Researcher: The target is a calcium binding protein from Streptomycetaceae, possibly a single domain of it, and the binder is a nanobody.

Target sequence: MRALGRAELEALIAEATVDAYGEDEELTGLFTMIEESLAVPFGTTVLGVEVIVRGVDLAQDGRIVALCSRGTARQRIGILELPMPTPAPDGVEWIEAYRHWSR

Starting binder: EVQLVESGGGVVQPGGSLRLSCAASGFRFYLRHMSWVRQAPGKGPEWVSYISPIKRITRYADSVKGRFTISRDNSKNTLYLQMNSLRPEDTALYYCAKPKHPLRRTWLDLSSQGTLVTVSS

The two are predicted to dock like this:
């Protein structure tokens, strides 16, 4: 996926936040788009270690997190901190919309 | 299966207080904004109050501002309405409600049975 411009990201945000009332509803809208659109599972490398991203969740502090595993180990990593593999999974445009919205 | 079960209604004199509870199950309560809606005899539904899922931003109908307080406990999947200084016009069947669709706050699901509040001398 090529890098998206500001107008494209703002259009994605507008779609995710239709009829949203306030920041909480905007966030849950963006989370819903990520959860529904991001193709999981996918592998990526974090600090030289391969992990599997199996899904996403919304943490109580308002961060969207990736649900990561390696064998029996489990870790929640902020989705904005997660390195994307090449090629990126389908749905990453919604992560970029969330990044833009969160600035 | 989605369920919303209201409780705490009853008969109370004007000026009295009641606390309503709504037990939620079958969906991820912590992701959803929630509302209280009431329906007086012979009238249509009237929105009463709203609370957002994360920062718990609240809103109230003008008719109840200052008298009612909405709250939630996401760890118990429970929504509350504290009703103080009750008036006869607050007599109604009270429902808790969630959005039918995660992205649309105005499409509320009113399929529960509600809890009856009667304010009378």
């Amino acid at each position: 996926m090529r890098a998206l411009g500001r107008a494209e990201l703002e259009a994605l945000i507008a779609e995710a936040t239709v009829d949203a009332y306030g920041e909480d509803e905007e966030l849950t809208g963006l989370f819903t788009m990520i959860e529904e659109s991001l193709a999981v599972p996918f592998g990526t490398t974090v600090l030289g270690v391969e992990v599997i991203v199996r899904g996403v969740d919304l943490a109580q502090d308002g961060r969207i997190v990736a649900l990561c595993s390696r064998g029996t180990a489990r870790q929640r990593i902020g989705i904005l901190e997660l390195p994307m593999p090449t090629p990126a999974p389908d749905g990453v445009e919604w992560i970029e919309a969330y990044r833009h919205w969160s600035r | 299966e989605v369920q919303l079960v209201e409780s705490g209604g009853g008969v109370v004199q004007p000026g009295g207080s009641l606390r309503l509870s709504c037990a939620a199950s079958g969906f991820r309560f912590y992701l959803r904004h929630m509302s209280w809606v009431r329906q007086a005899p012979g009238k249509g539904p009237e929105w009463v109050s709203y609370i957002s899922p994360i920062k718990r931003i609240t809103r109230y109908a003008d008719s109840v501002k200052g008298r009612f307080t909405i709250s939630r406990d996401n760890s118990k999947n429970t929504l509350y309405l504290q009703m103080n200084s009750l008036r006869p016009e607050d007599t109604a069947l009270y429902y808790c409600a969630k959005p039918k669709h995660p992205l649309r706050r105005t499409w509320l699901d009113l399929s529960s049975q509600g809890t009856l509040v009667t304010v009378s001398s």

What is the site like?

Modeller: It is largely helical, with acidic target residues E23, D24, E25 and E35 alongside Y21, F31 and L58. Numbering runs sequentially along each chain, without an antibody scheme. All structures and outcomes here are computed and would need confirming by experiment.

Researcher: Binder L103 rests against target G29 and T32. How would L103Q change engagement with the target?

Modeller: It weakens predicted engagement, so the parent, our best design so far, stays. The variant has no reliable pose. Polar glutamine probably suits this patch less well than a hydrophobic leucine.

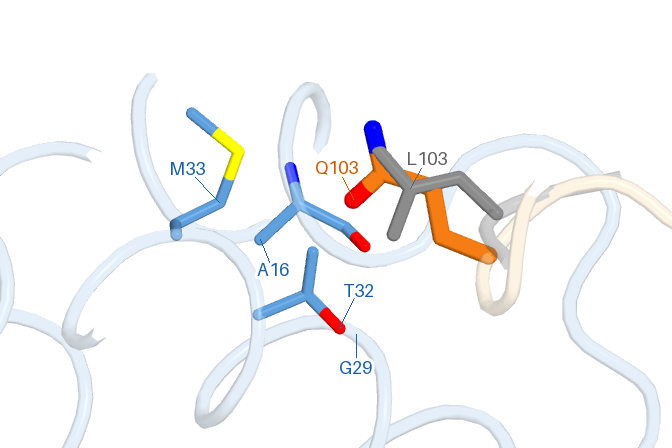
Binder replacement L103Q, with the old side chain gray, the new one orange, and target A16, G29, T32 and M33 blue. Throughout, dashed lines are the polar contacts of just the one model drawn; the text follows the consensus of the predictions, so the two can differ.

Researcher: Binder I54 lies against target D24 and L58, with a backbone hydrogen bond to D24. Is I54N favourable or unfavourable for binding?

Modeller: Strongly unfavourable, by prediction. Its placement is uncertain, but asparagine may give up useful nonpolar contact with target L58.

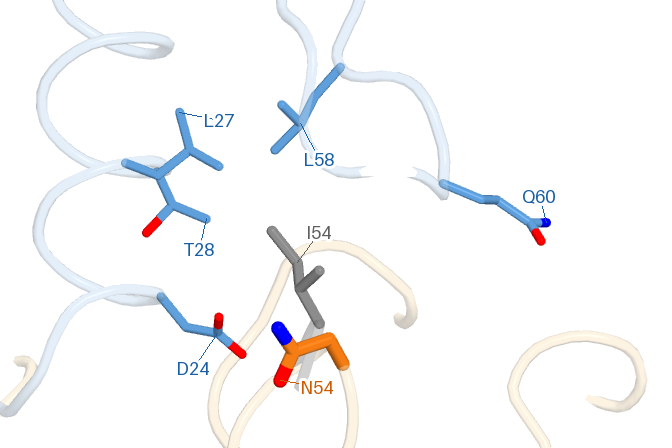
I54N laid onto the parent's pose, near target D24, L27 and L58.

Researcher: Binder H33 touches target E25 and hydrogen-bonds to it. Where does H33Y stand relative to the parent?

Modeller: Far behind in predicted binding. No dependable pose emerges; the larger ring may not fit beside target E25.

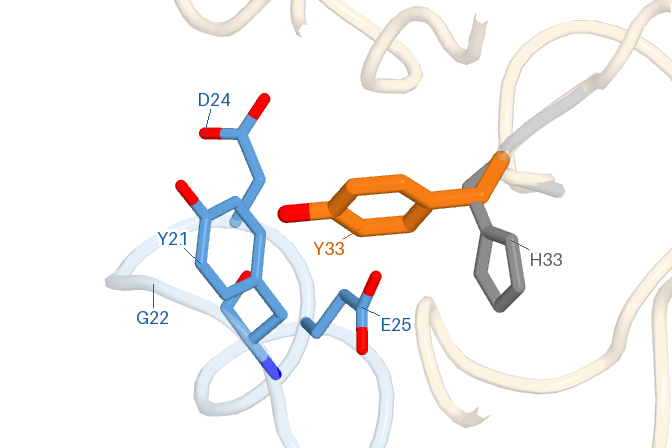
H33Y laid onto the parent's pose, near target Y21, D24 and E25.

Researcher: H33A replaces that same histidine facing target E25. Does the binder then bind more or less avidly?

Modeller: Much more avidly, the prediction suggests, and this becomes the parent. Alanine still touches target E25, without the hydrogen bond. Given the tyrosine result, I infer that room matters more here than that bond.

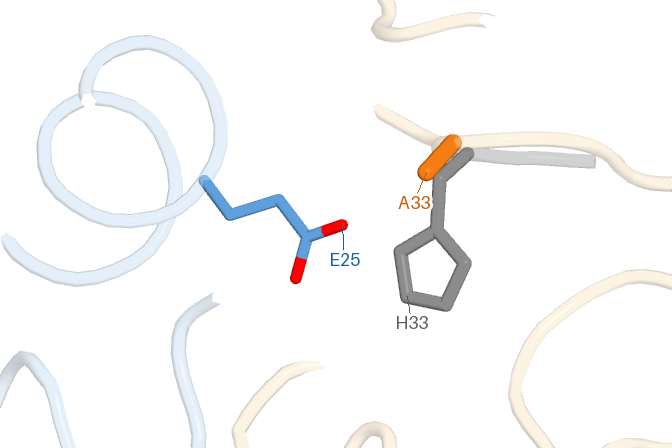
H33A beside target E25.

Researcher: Binder P53 touches target D24. Binder K55 does too, adding a backbone hydrogen bond to it and a salt bridge with target E23. Does P53R/K55Q do anything to binding?

Modeller: Yes, it greatly weakens predicted binding. The new contacts are uncertain. Losing proline's rigidity or lysine's charge could be responsible, and this trial cannot separate them.

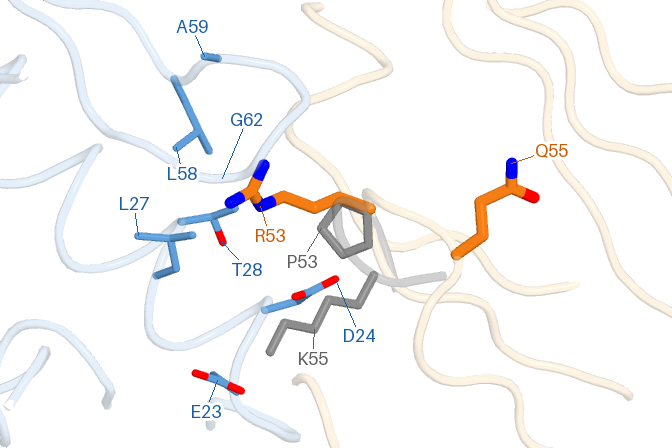
P53R/K55Q laid onto the parent's pose, near target E23, D24 and T28.

Researcher: Binder R56 only grazes target D24. Does R56G hurt binding?

Modeller: No, computed binding is essentially unchanged, and the parent keeps arginine. Glycine also grazes target D24, while binder R105 gains a hydrogen bond to the target E25 backbone. The side chain at 56 apparently contributes little.

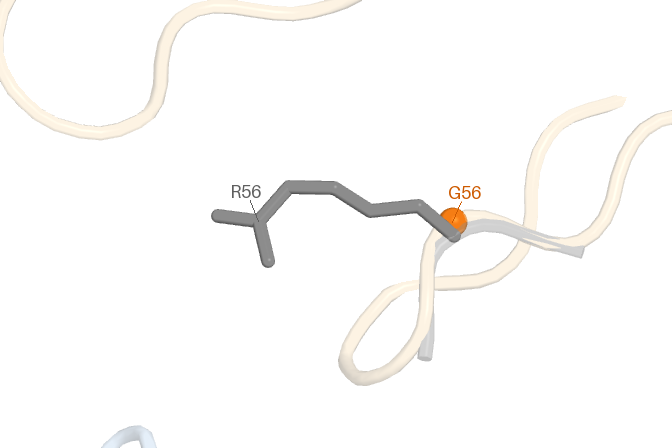
R56G, with no target residue close enough to draw.

Researcher: Back to binder I54, against target D24 and L58. How would I54Y change engagement?

Modeller: It sharply weakens modelled engagement. Tyrosine keeps those contacts, reaches target G62 and hydrogen-bonds to the target A59 backbone. Binder P53 and R56 gain contacts too, but binder A33 and Y50 lose their packing against target E25, and binder K55 loses its salt bridge. The ring seems to be accommodated at the expense of more valuable interactions.

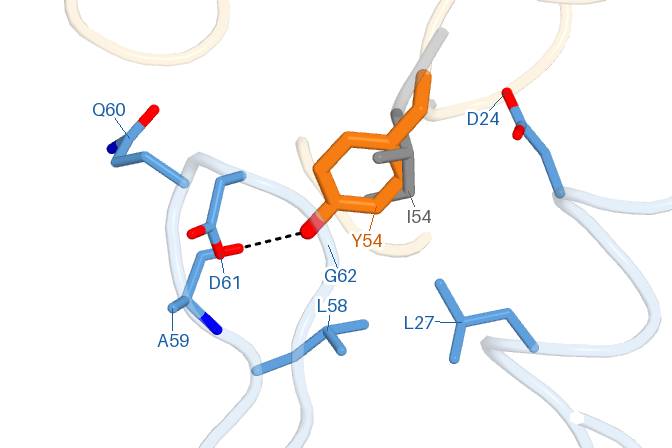
I54Y among target D24, L58, A59 and G62.

Researcher: Binder Y30 hydrogen-bonds to target D57, and binder A33 meets target E25. Is Y30R/A33D favourable or unfavourable?

Modeller: Very unfavourable in the prediction, with no trustworthy pose. Aspartate beside target E25 would plausibly be repelled, though losing the tyrosine may also matter.

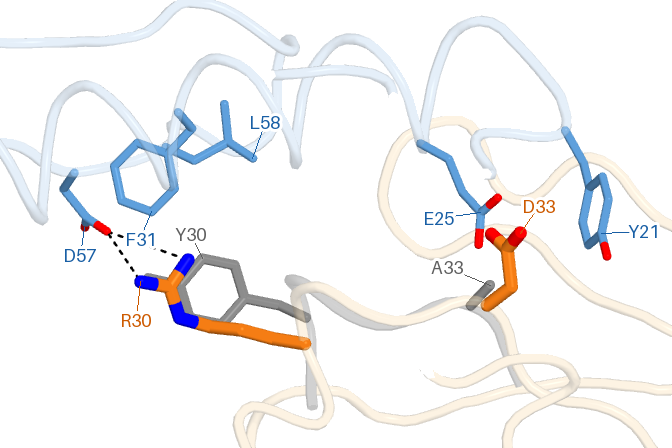
Y30R/A33D with target E25, F31 and D57.

Researcher: Binder K55 pairs with target E23 and contacts target D24. Where does K55H stand against the parent?

Modeller: Behind it in computed binding. Histidine loses the salt bridge and merely brushes target D24. Despite some gains nearby, binder I54 loses its backbone bond and its contact with target L58. Lysine's charge probably helps seat the whole loop.

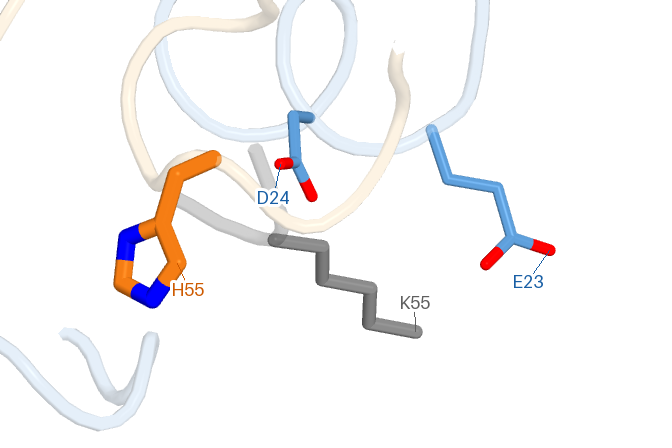
K55H beside target E23 and D24.

Researcher: Binder R28 forms a salt bridge with target E35. After R28S, is binding more or less avid?

Modeller: Less avid, the prediction suggests. Serine makes no lasting target contact, presumably because it is short and lacks the complementary charge.

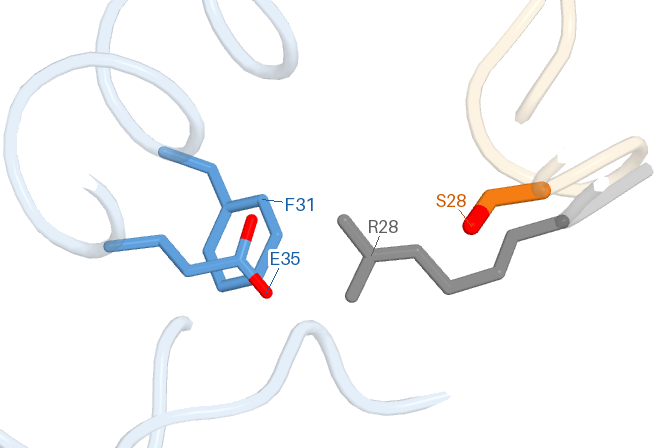
R28S with target F31 and E35.

Researcher: Binder L31 nestles against target F31 and L58. Binder R105 touches target A20, forms a salt bridge with target E25 and hydrogen-bonds to the target V18 backbone. Does L31N/R105E affect binding at all?

Modeller: Yes, predicted binding is far weaker, and the pose is unresolved. Either lost hydrophobic packing or a negative charge facing target E25 could explain it.

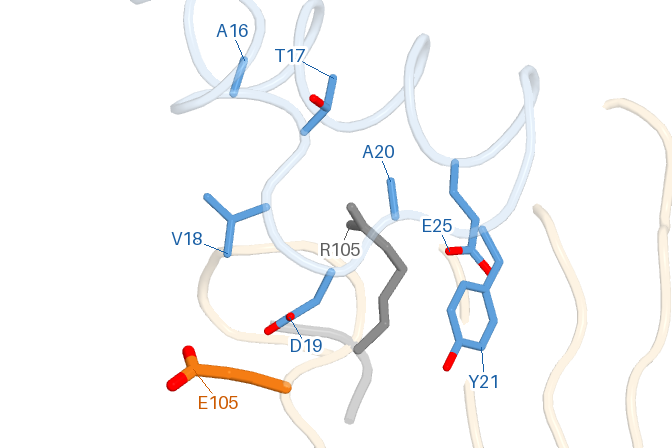
R105E near target V18, A20 and E25.

Researcher: In the current parent, binder L103 sits against target G29. Does L103V hurt binding?

Modeller: Yes, it is predicted to hurt. Valine touches target T32 instead. Being hydrophobic seems insufficient here; leucine's reach probably matters too.

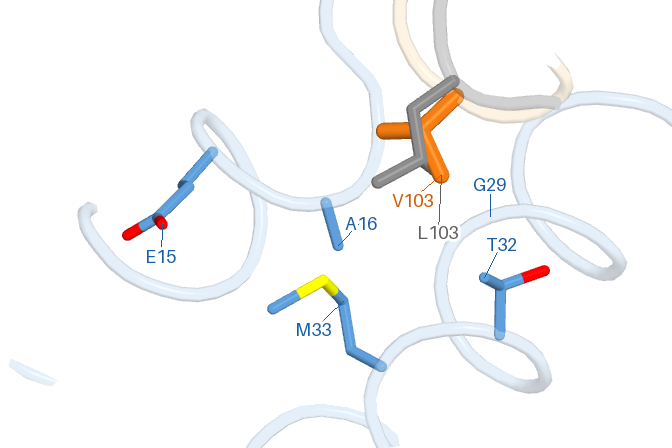
L103V near target G29, T32 and M33.

Researcher: Binder W107 has no persistent target contact. How would W107E change engagement?

Modeller: It strengthens predicted engagement and joins H33A in the parent. Glutamate makes no persistent contact either, but binder R105 gains hydrogen bonds to target T28 and the target E25 backbone. The effect may be indirect, since contacts at 107 do not explain it.

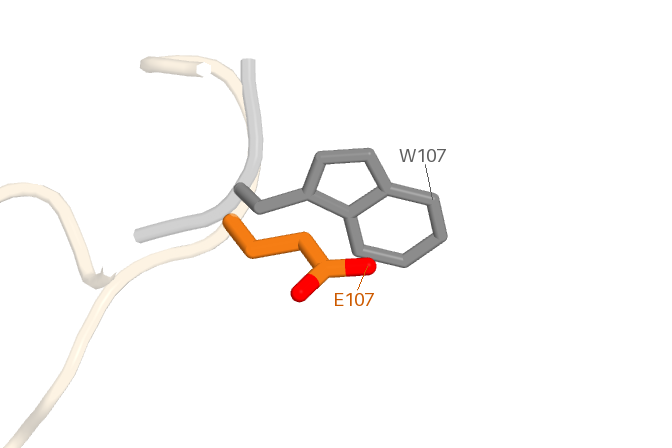
W107E, with no target residue close enough to draw.

Researcher: Binder R56 and R104 only skim target D24 and D19, respectively. Is R56G/R104Y favourable or unfavourable?

Modeller: Favourable, as modelled, and both replacements enter the parent. Glycine still skims target D24, tyrosine settles against target V18, and binder R105 gains a backbone hydrogen bond to target D19. Since R56G alone looks neutral in an earlier parent, the tyrosine is the likelier contributor.

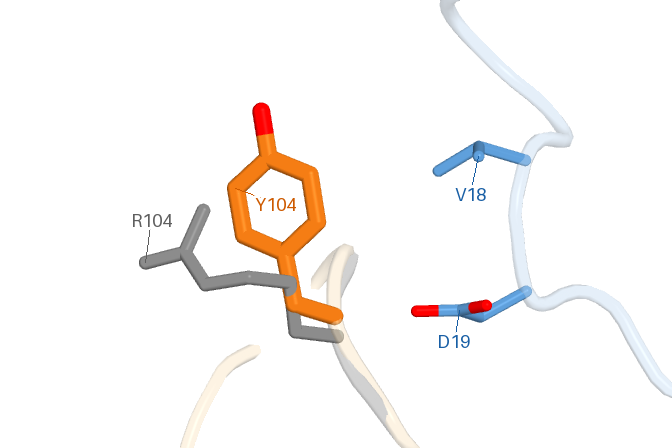
R104Y beside target V18 and D19.

Researcher: Binder S52 touches target D24 and hydrogen-bonds to it. Where does S52F stand relative to the parent?

Modeller: Far behind in predicted binding, with no convincing pose. Phenylalanine removes the hydroxyl and probably crowds the aspartate.

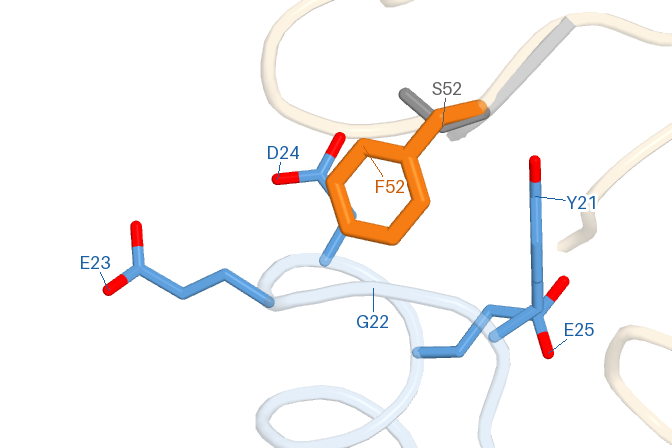
S52F laid onto the parent's pose, near target Y21, D24 and E25.

Researcher: Binder Y50 lies against target Y21 and E25, hydrogen-bonding to the latter. Binder R59 touches and hydrogen-bonds to target Y21. After Y50H/R59Y, is binding more or less avid?

Modeller: Less avid, by prediction. Histidine keeps a hydrogen bond to target E25 but loses the packing, and the new tyrosine hardly reaches target Y21. Reduced contact around that ring is a likely cause, though neither replacement is isolated.

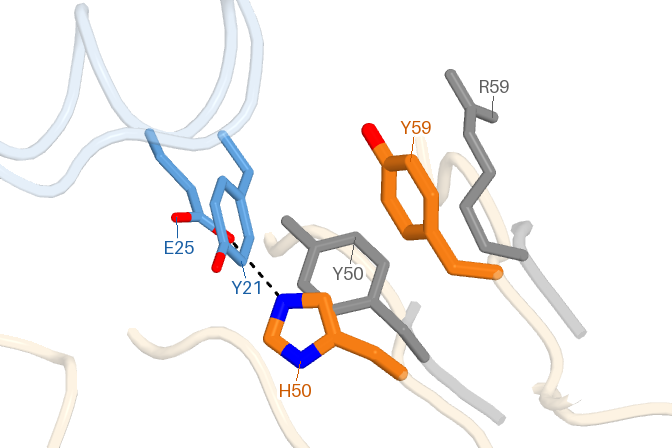
Y50H/R59Y with target Y21 and E25.

Researcher: Binder S52 hydrogen-bonds to target D24, and binder L103 covers target G29 and T32. Does S52G/L103H do anything to binding?

Modeller: Yes, it greatly weakens computed binding. Neither new residue holds a target contact. Binder P53 gains packing, but binder I54 and R105 lose backbone bonds, and binder Y104 leaves target V18. Either replacement might shift how the loops sit.

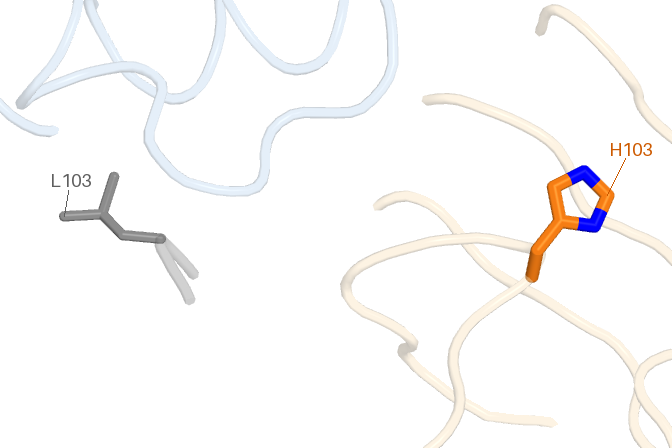
L103H with the parent laid onto the new pose and no target residue close enough to draw.

Researcher: Which design is best overall?

Modeller: The one carrying H33A/R56G/R104Y/W107E. Its predicted binding is far better than the starting binder's, and its interface is modelled with confidence.

Final binder: EVQLVESGGGVVQPGGSLRLSCAASGFRFYLRAMSWVRQAPGKGPEWVSYISPIKGITRYADSVKGRFTISRDNSKNTLYLQMNSLRPEDTALYYCAKPKHPLYRTELDLSSQGTLVTVSS

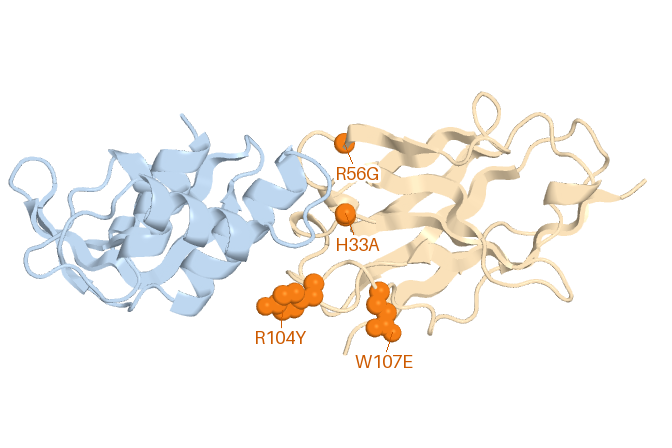
The final complex, with the target pale blue, the binder pale orange and side chains that differ from the start as orange spheres.

Researcher: What does this target want from a binder?

Modeller: The predictions favour a close fit around target D24 and E25, with a small alanine at binder 33, a hydrogen-bonding serine at 52 and a hydrophobic isoleucine at 54. They favour positive partners for the acids: binder R28 for target E35, binder K55 for target E23 and probably binder R105 for target E25.

Around these, they favour leucine at binder 103 against target G29 and T32, and probably tyrosine at binder 104 against target V18. Binder Y30, L31, Y50, P53 and R59 supply further packing or hydrogen bonds, although their evidence, like that for R105, comes from paired replacements. Binder 56 tolerates glycine, and glutamate is preferred to tryptophan at 107, outside the direct contacts.

The predictions argue against large aromatic rings at binder 33, 52 and 54, polar replacements at 54 and 103, shortening 103, and removing the salt bridges. Acids facing target E25 also look risky. Extra contacts alone are a poor guide when they displace those that already hold the interface together.